# Mutating a minibinder against a DUF1636 protein

The target is a DUF1636 domain-containing protein from Alphaproteobacteria, possibly a single domain of it. Its site consists of an exposed strand, the neighboring loops and a helical surface.

Target sequence: MTAACMQGCTRSVALSVRAPGKMAYLFGETGIADVVDIVTFIEMYSASPDGDLADARPLGQLRFKAIARIPA

Starting binder, 86 residues: QRFVLEFRASGESEEDASIAFELAEAVRRLLPSGSSEALFADESPEIVERFSRGYRLVAEAPNLYVFIDEETGDLVIVLVIDADRQ

The predicted pose of the binder on its target:
Amino acid sequence: MTAACMQGCTRSVALSVRAPGKMAYLFGETGIADVVDIVTFIEMYSASPDGDLADARPLGQLRFKAIARIPA
Amino acid sequence: QRFVLEFRASGESEEDASIAFELAEAVRRLLPSGSSEALFADESPEIVERFSRGYRLVAEAPNLYVFIDEETGDLVIVLVIDADRQ
């Protein structure tokens, strides 16, 4: 269904997070349902000296939306 | 230390732009307060870099900046978080 695909394929929001000296993250297809998981990510990222989150399980579905990690 | 969240939505999608704005505001509201006074865009290296990449600032609030990426037409919402000094 090309029309349905065009509307259903509307990309949701891309989110990138970076800080000096920390790994940068890019998440795709983020939306309102991800709000709490994004906040959890920010808390873990802030607490991580190099930004590398070895255990992503607390991020729920957000962990499956990570599309890039860019070393500092 | 400051870190930067960037929410990007296609300029061709009002739905994605609305989601980006709502998402950025929800995240901003849920993050703990503790930031120092917000910097103006021309005083923040993270924000100054975006001007050199052809982003146009269309709205500004403390630690939150709304850009249009002139190359793509995308809406780009930048939230700057001043990391805890602890």
């Amino acid at each position: 269904m090309t029309a349905a695909c065009m509307q259903g394929c509307t990309r949701s929001v891309a989110l990138s997070v970076r800080a000096p000296g920390k790994m940068a993250y890019l998440f795709g297809e983020t939306g309102i349902a991800d709000v709490v998981d994004i906040v959890t990510f920010i808390e873990m990222y802030s607490a991580s000296p190099d930004g590398d989150l070895a255990d992503a399980r607390p991020l729920g579905q957000l962990r499956f939306k990570a599309i890039a990690r860019i070393p500092a | 230390q400051r870190f930067v969240l960037e929410f990007r939505a296609s300029g061709e999608s009002e739905e994605d732009a609305s989601i980006a704005f709502e998402l950025a505001e929800a995240v901003r509201r849920l993050l703990p307060s503790g930031s120092s006074e917000a910097l103006f865009a021309d005083e923040s290296p993270e924000i100054v870099e975006r001007f050199s990449r052809g982003y146009r600032l269309v709205a500004e609030a403390p630690n939150l900046y709304v850009f249009i990426d002139e190359e793509t037409g995308d809406l780009v919402i930048v939230l700057v978080i001043d990391a805890d000094r602890q």

The binder's first strand pairs with target A14 to R18, while its first helix runs past target V13, I32, V35 and V39. All structures and binding effects here come from prediction, not measurement. Each step is made on the best design so far and compared with it, and mutations always refer to binder residues.

Step 1. D16->Q changes a first-helix residue that touches target S12 and hydrogen-bonds to the backbone of target R11, while A83->L enlarges one that grazes target S46. The pair is predicted to be harmless but no gain, so the start stays. Q16 keeps the S12 contact without the hydrogen bond, suggesting that bond matters little. L83 remains peripheral.

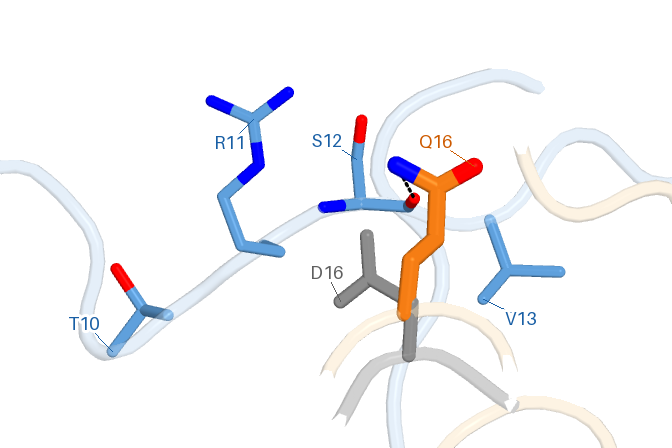
D16->Q near target R11 and S12, with the old side chain gray, the new one orange and target residues blue. Here and below, any dashes link polar atoms that lie close in one sampled model; the description keeps to bonds found in a majority of the models.

Step 2. E6->Q removes a charge from a strand residue paired with target S16, and S13->H alters a loop with no steady target contact. The predicted effect is neutral. Q6 pairs as before, as expected for hydrogen bonding between backbones, and H13 finds no partner.

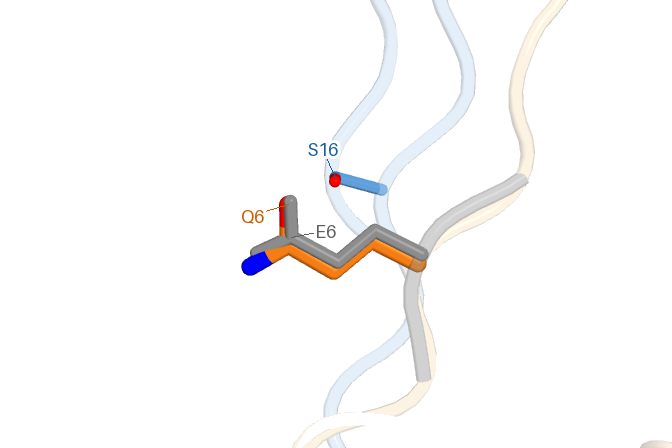
E6->Q beside target S16.

Step 3. I19->L reshapes a helix side chain resting on target V13, alongside A59->G away from the interface. The design scores level with the start. L19 also reaches target G31 and I32, but binder Q1 loses its hydrogen bond to target P20. Wider contact need not improve a design.

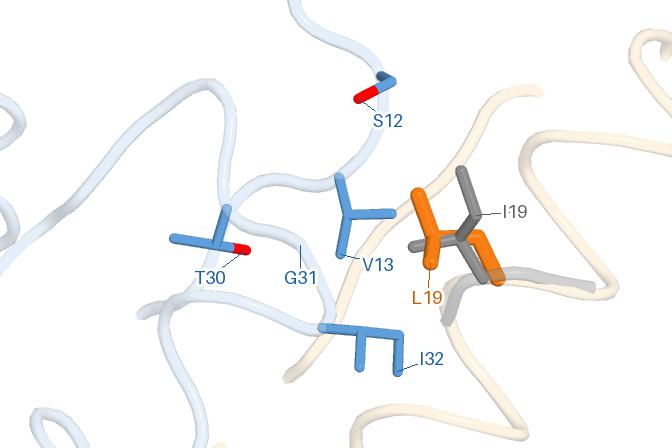
I19->L among target V13, G31 and I32.

Step 4. E6->K reverses the charge opposite target S16, and F7->Y adds a hydroxyl to the ring lying against target V13 and L15. Together they are predicted to be harmful. Both keep their contacts, though binder L23 loses target I32. A polar hydroxyl may suit this greasy patch poorly, but the mutations are not tested separately.

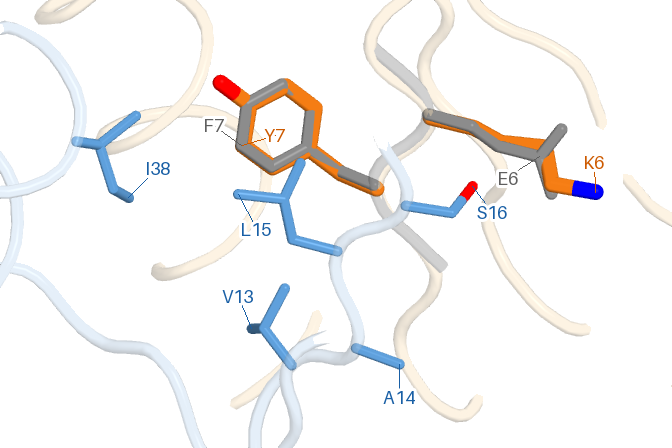
F7->Y and E6->K along target V13 to S16.

Step 5. D16->Y and I19->M replace the helix residues at target R11, S12 and V13. The prediction hardly moves. Y16 touches S12 without bonding to R11, and M19 adds target G31, while binder E22 and L23 lose target I32. The gains and losses may cancel.

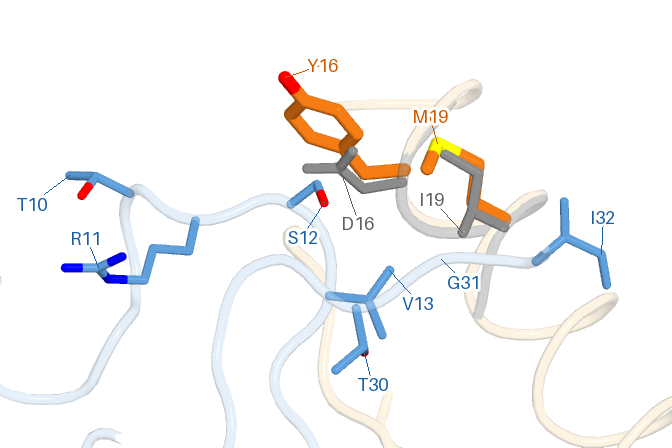
D16->Y and I19->M near target S12, V13 and G31.

Step 6. E6->K returns opposite target S16, now with L31->I in a loop residue touching target V39 and I42. This combination is predicted to be harmless. K6 keeps the pairing, and I31 holds only I42. Lysine can evidently be tolerated, which casts some suspicion on the tyrosine in step 4.

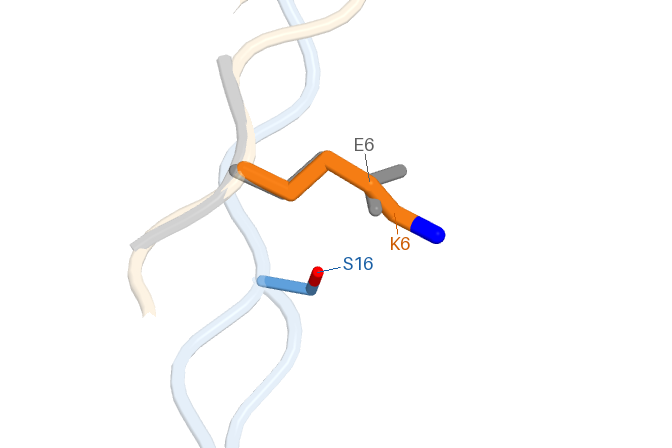
E6->K beside target S16.

Step 7. A20->V and L31->W add bulk against target V13 and against target V39 and I42, respectively. The result scores about the same as the start. V20 stays on V13, and W31 extends to target E43. There seems to be room for both, without a clear reward for filling it.

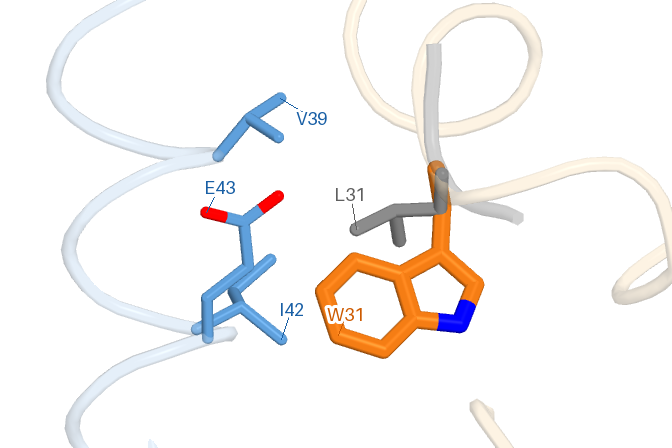
L31->W against target V39, I42 and E43.

Step 8. R8->K swaps the strand residue paired with target A14, and A26->E puts a charge next to target V35. The predicted effect is negligible, so the start remains the best design so far. Both contacts persist. Lysine preserves the backbone and charge, while glutamate can perhaps keep its tip in water.

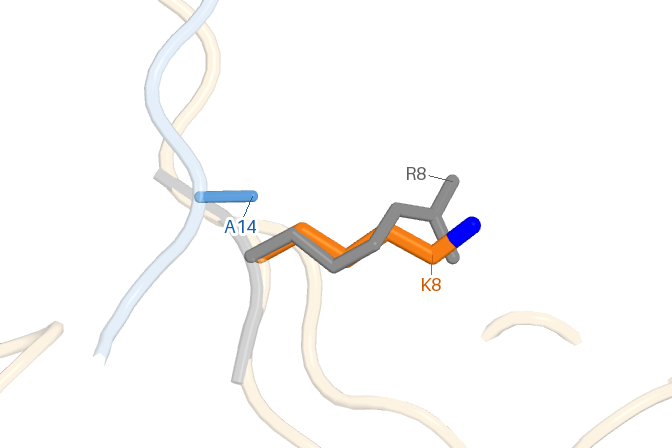
R8->K beside target A14.

Step 9. E15->R in the first helix and F51->Y in the second change residues with no steady target contact. The pair is predicted to be helpful and becomes the best design so far. Neither new side chain engages the target, so contacts do not explain the gain. An effect on overall charge or the binder's own fold is possible.

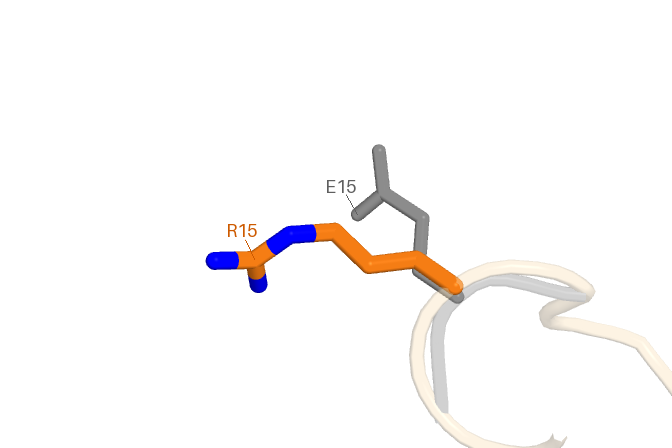
E15->R, with no target residue close enough to be drawn.

Step 10. E6->F places a ring opposite target S16, and D16->K reverses the charge of a residue that now touches only target S12. The predicted effect is negative. F6 leans on target R18 and K16 hydrogen-bonds to the backbone of target R11, while binder L31 loses target V39. Trading away acids near target arginines may cost more than the new contacts return, although earlier steps tolerate losing either acid.

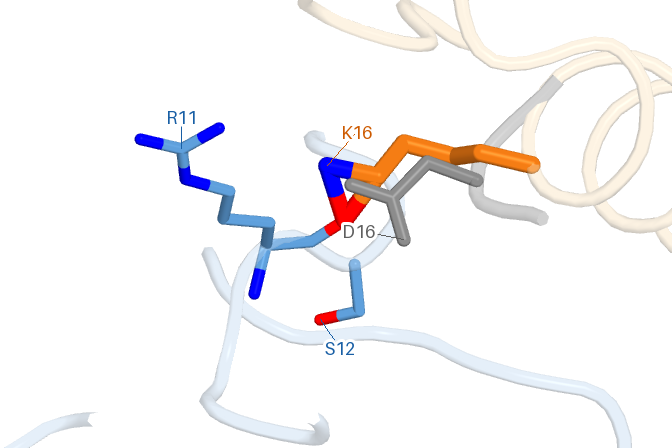
D16->K near target R11 and S12.

Step 11. V4->I and R8->H alter strand residues paired with target R18 and A14. The design scores even with the step 9 version, which stays. Both pairings survive, and binder E6 gains a salt bridge to target R18. These positions seem to work mainly through their backbones.

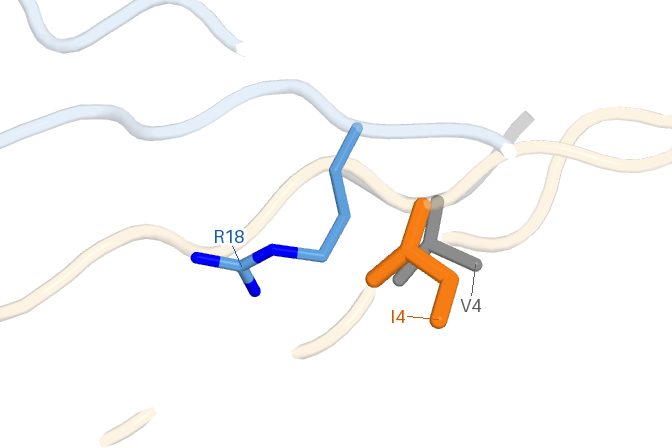
V4->I beside target R18.

Step 12. F7->I removes the ring against target V13 and L15, and A20->F introduces one where alanine meets target V13. This scores far below the best design so far. The binder shifts: I7 moves to target V17 and I42, F20 has no steady contact, and binder E6 replaces V4 as the partner of target R18. The strand has slipped out of register, plausibly from losing the original ring, crowding by the new one, or both.

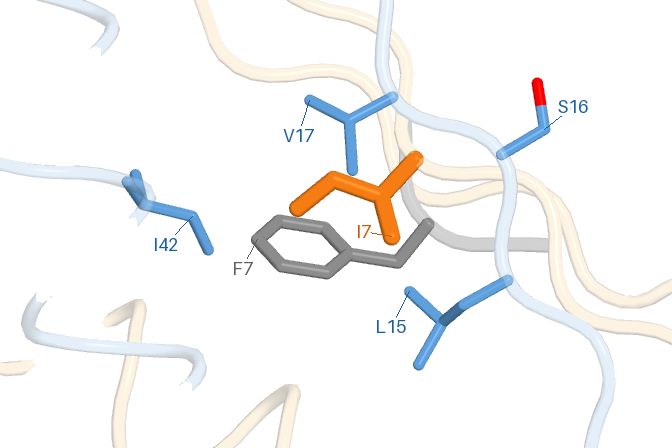
F7->I near target L15, V17 and I42, with the old binder laid onto the new pose.

Step 13. A20->G removes the methyl against target V13, and L31->Q makes the residue at target V39 and I42 polar. The changes are predicted to be harmless. G20 only brushes V13, and Q31 only brushes V39, so the original side chains probably contribute modestly.

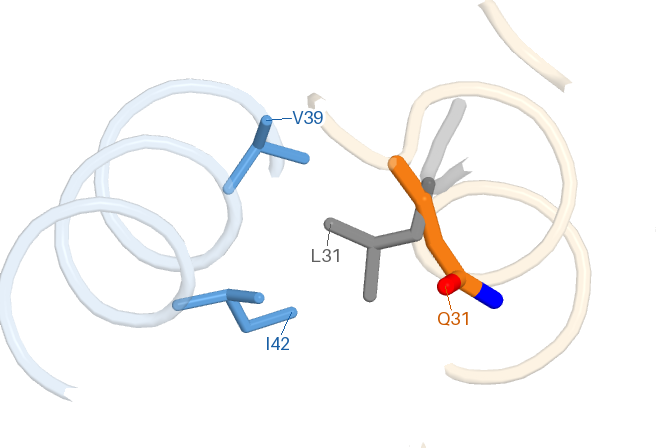
L31->Q near target V39 and I42.

Step 14. F7->Y again modifies the ring at target V13 and L15, this time with D16->E lengthening the acid at target S12. The pair is predicted to be harmful. Y7 keeps its neighbors and E16 adds target R11, so the contacts show no obvious fault. The tyrosine shared with step 4 is a suspect, though unproven.

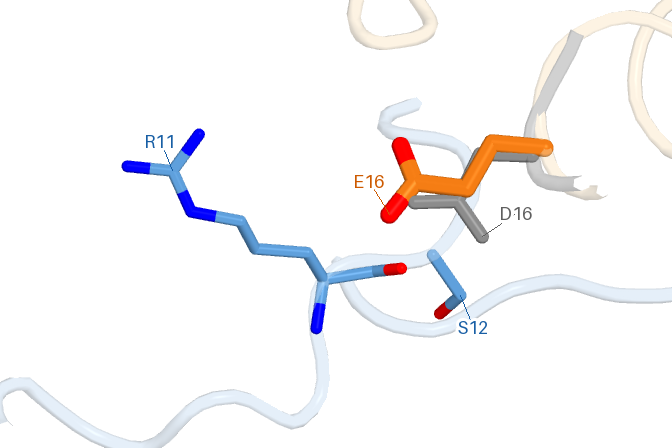
D16->E near target R11 and S12.

Step 15. F7->Y, at target V13 and L15, now comes with L23->S, shrinking a helix residue nestled among target T30, G31, I32, V35 and I38. The design scores about level with the best design so far. Y7 holds its contacts and S23 makes only faint ones, while binder I19 gains target G31 and binder V27 gains target V35. Tyrosine is therefore not always costly, and the smaller serine may leave it room.

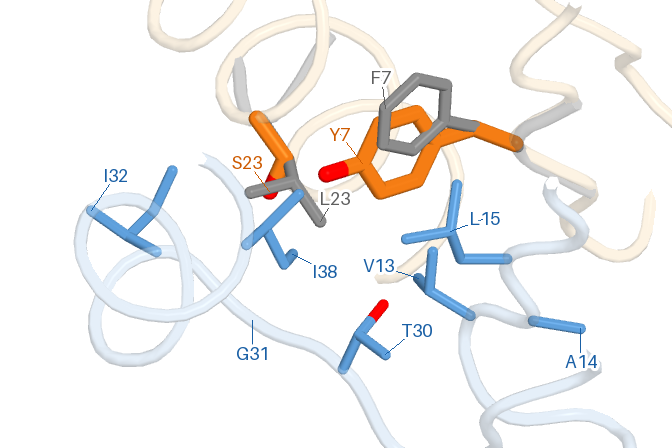
L23->S and F7->Y near target V13, L15, G31, I32 and I38.

Step 16. F3->I replaces a strand ring lying against target A19, I42, Y45 and S46, and E12->R flips the charge of a loop residue with no steady target contact. The predicted effect is positive, and both mutations are carried forward. I3 keeps all those neighbors except A19, binder L5 loses target V17, and R12 stays unengaged. Isoleucine favors strands and may fit more neatly, but the gain could also come from another acid-to-arginine swap, as in step 9.

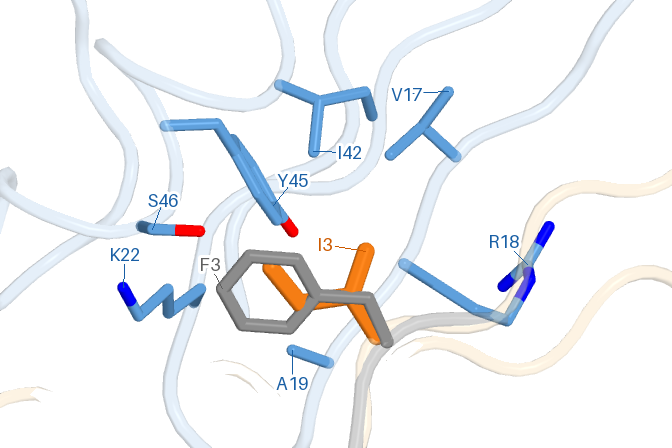
F3->I against target I42, Y45 and S46.

Step 17. V4->I and E6->L change the strand residues paired with target R18 and S16. The result scores below the step 16 design. Both pairings remain, and binder Q1 gains target K22. Since I4 is tolerated in step 11, leucine is the likelier cause. Like phenylalanine in step 10, it makes a probably exposed position greasy.

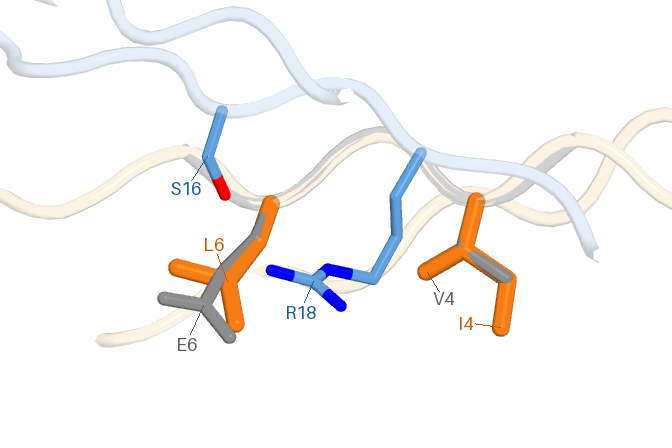
V4->I and E6->L beside target S16 and R18.

Step 18. D16->A and I19->A trim the helix side chains touching target S12 and V13. They are predicted to be harmless, without earning a place. Both alanines merely skim target V13, and binder L23 loses target I32. This end of the helix appears to carry little of the interface.

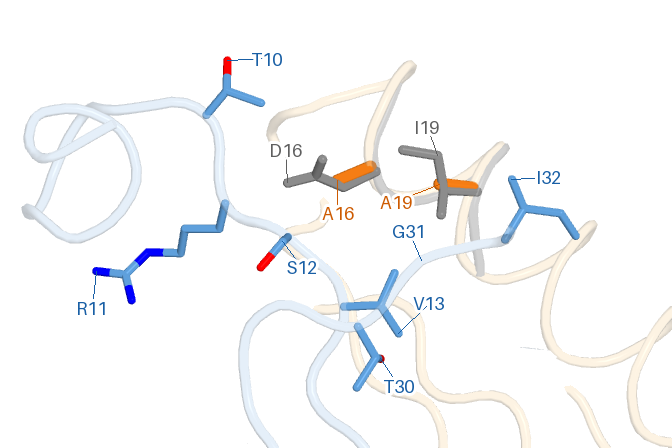
D16->A and I19->A near target S12 and V13.

The overall best is the step 16 design, carrying F3->I, E12->R, E15->R and F51->Y. It scores far above the start, and its interface is predicted with confidence.

Final sequence: QRIVLEFRASGRSERDASIAFELAEAVRRLLPSGSSEALFADESPEIVERYSRGYRLVAEAPNLYVFIDEETGDLVIVLVIDADRQ

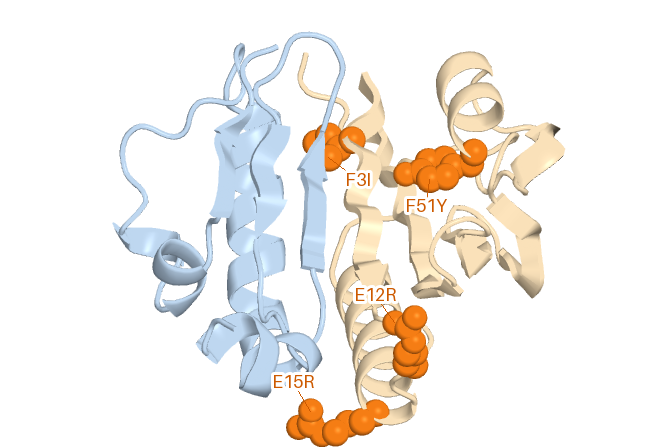
The final complex, with the target pale blue, the binder pale orange and the side chains that differ from the start as orange spheres.

For this target, the predictions favor a strand held in register, with binder positions 4, 6 and 8 pairing through their backbones with target R18, S16 and A14. Between them, nonpolar I3, L5 and F7 cover target V13, L15, I42 and Y45. Phenylalanine is the safest choice at binder position 7, and position 6 does best with a polar side chain.

The binder's helix and following loop lay L23, V27, L30 and L31 across target V35, I38, V39 and I42, though positions 23 and 31 accept polar replacements in the pairs tried. Positions 16 and 19 tolerate even alanine, and position 20 accepts glycine through valine. R12, R15 and Y51 accompany the predicted gains without steady target contact, and none is tested alone.

The predictions argue against greasy residues at binder position 6, tyrosine at 7 while L23 remains, and above all isoleucine at 7 combined with a bulky ring at 20.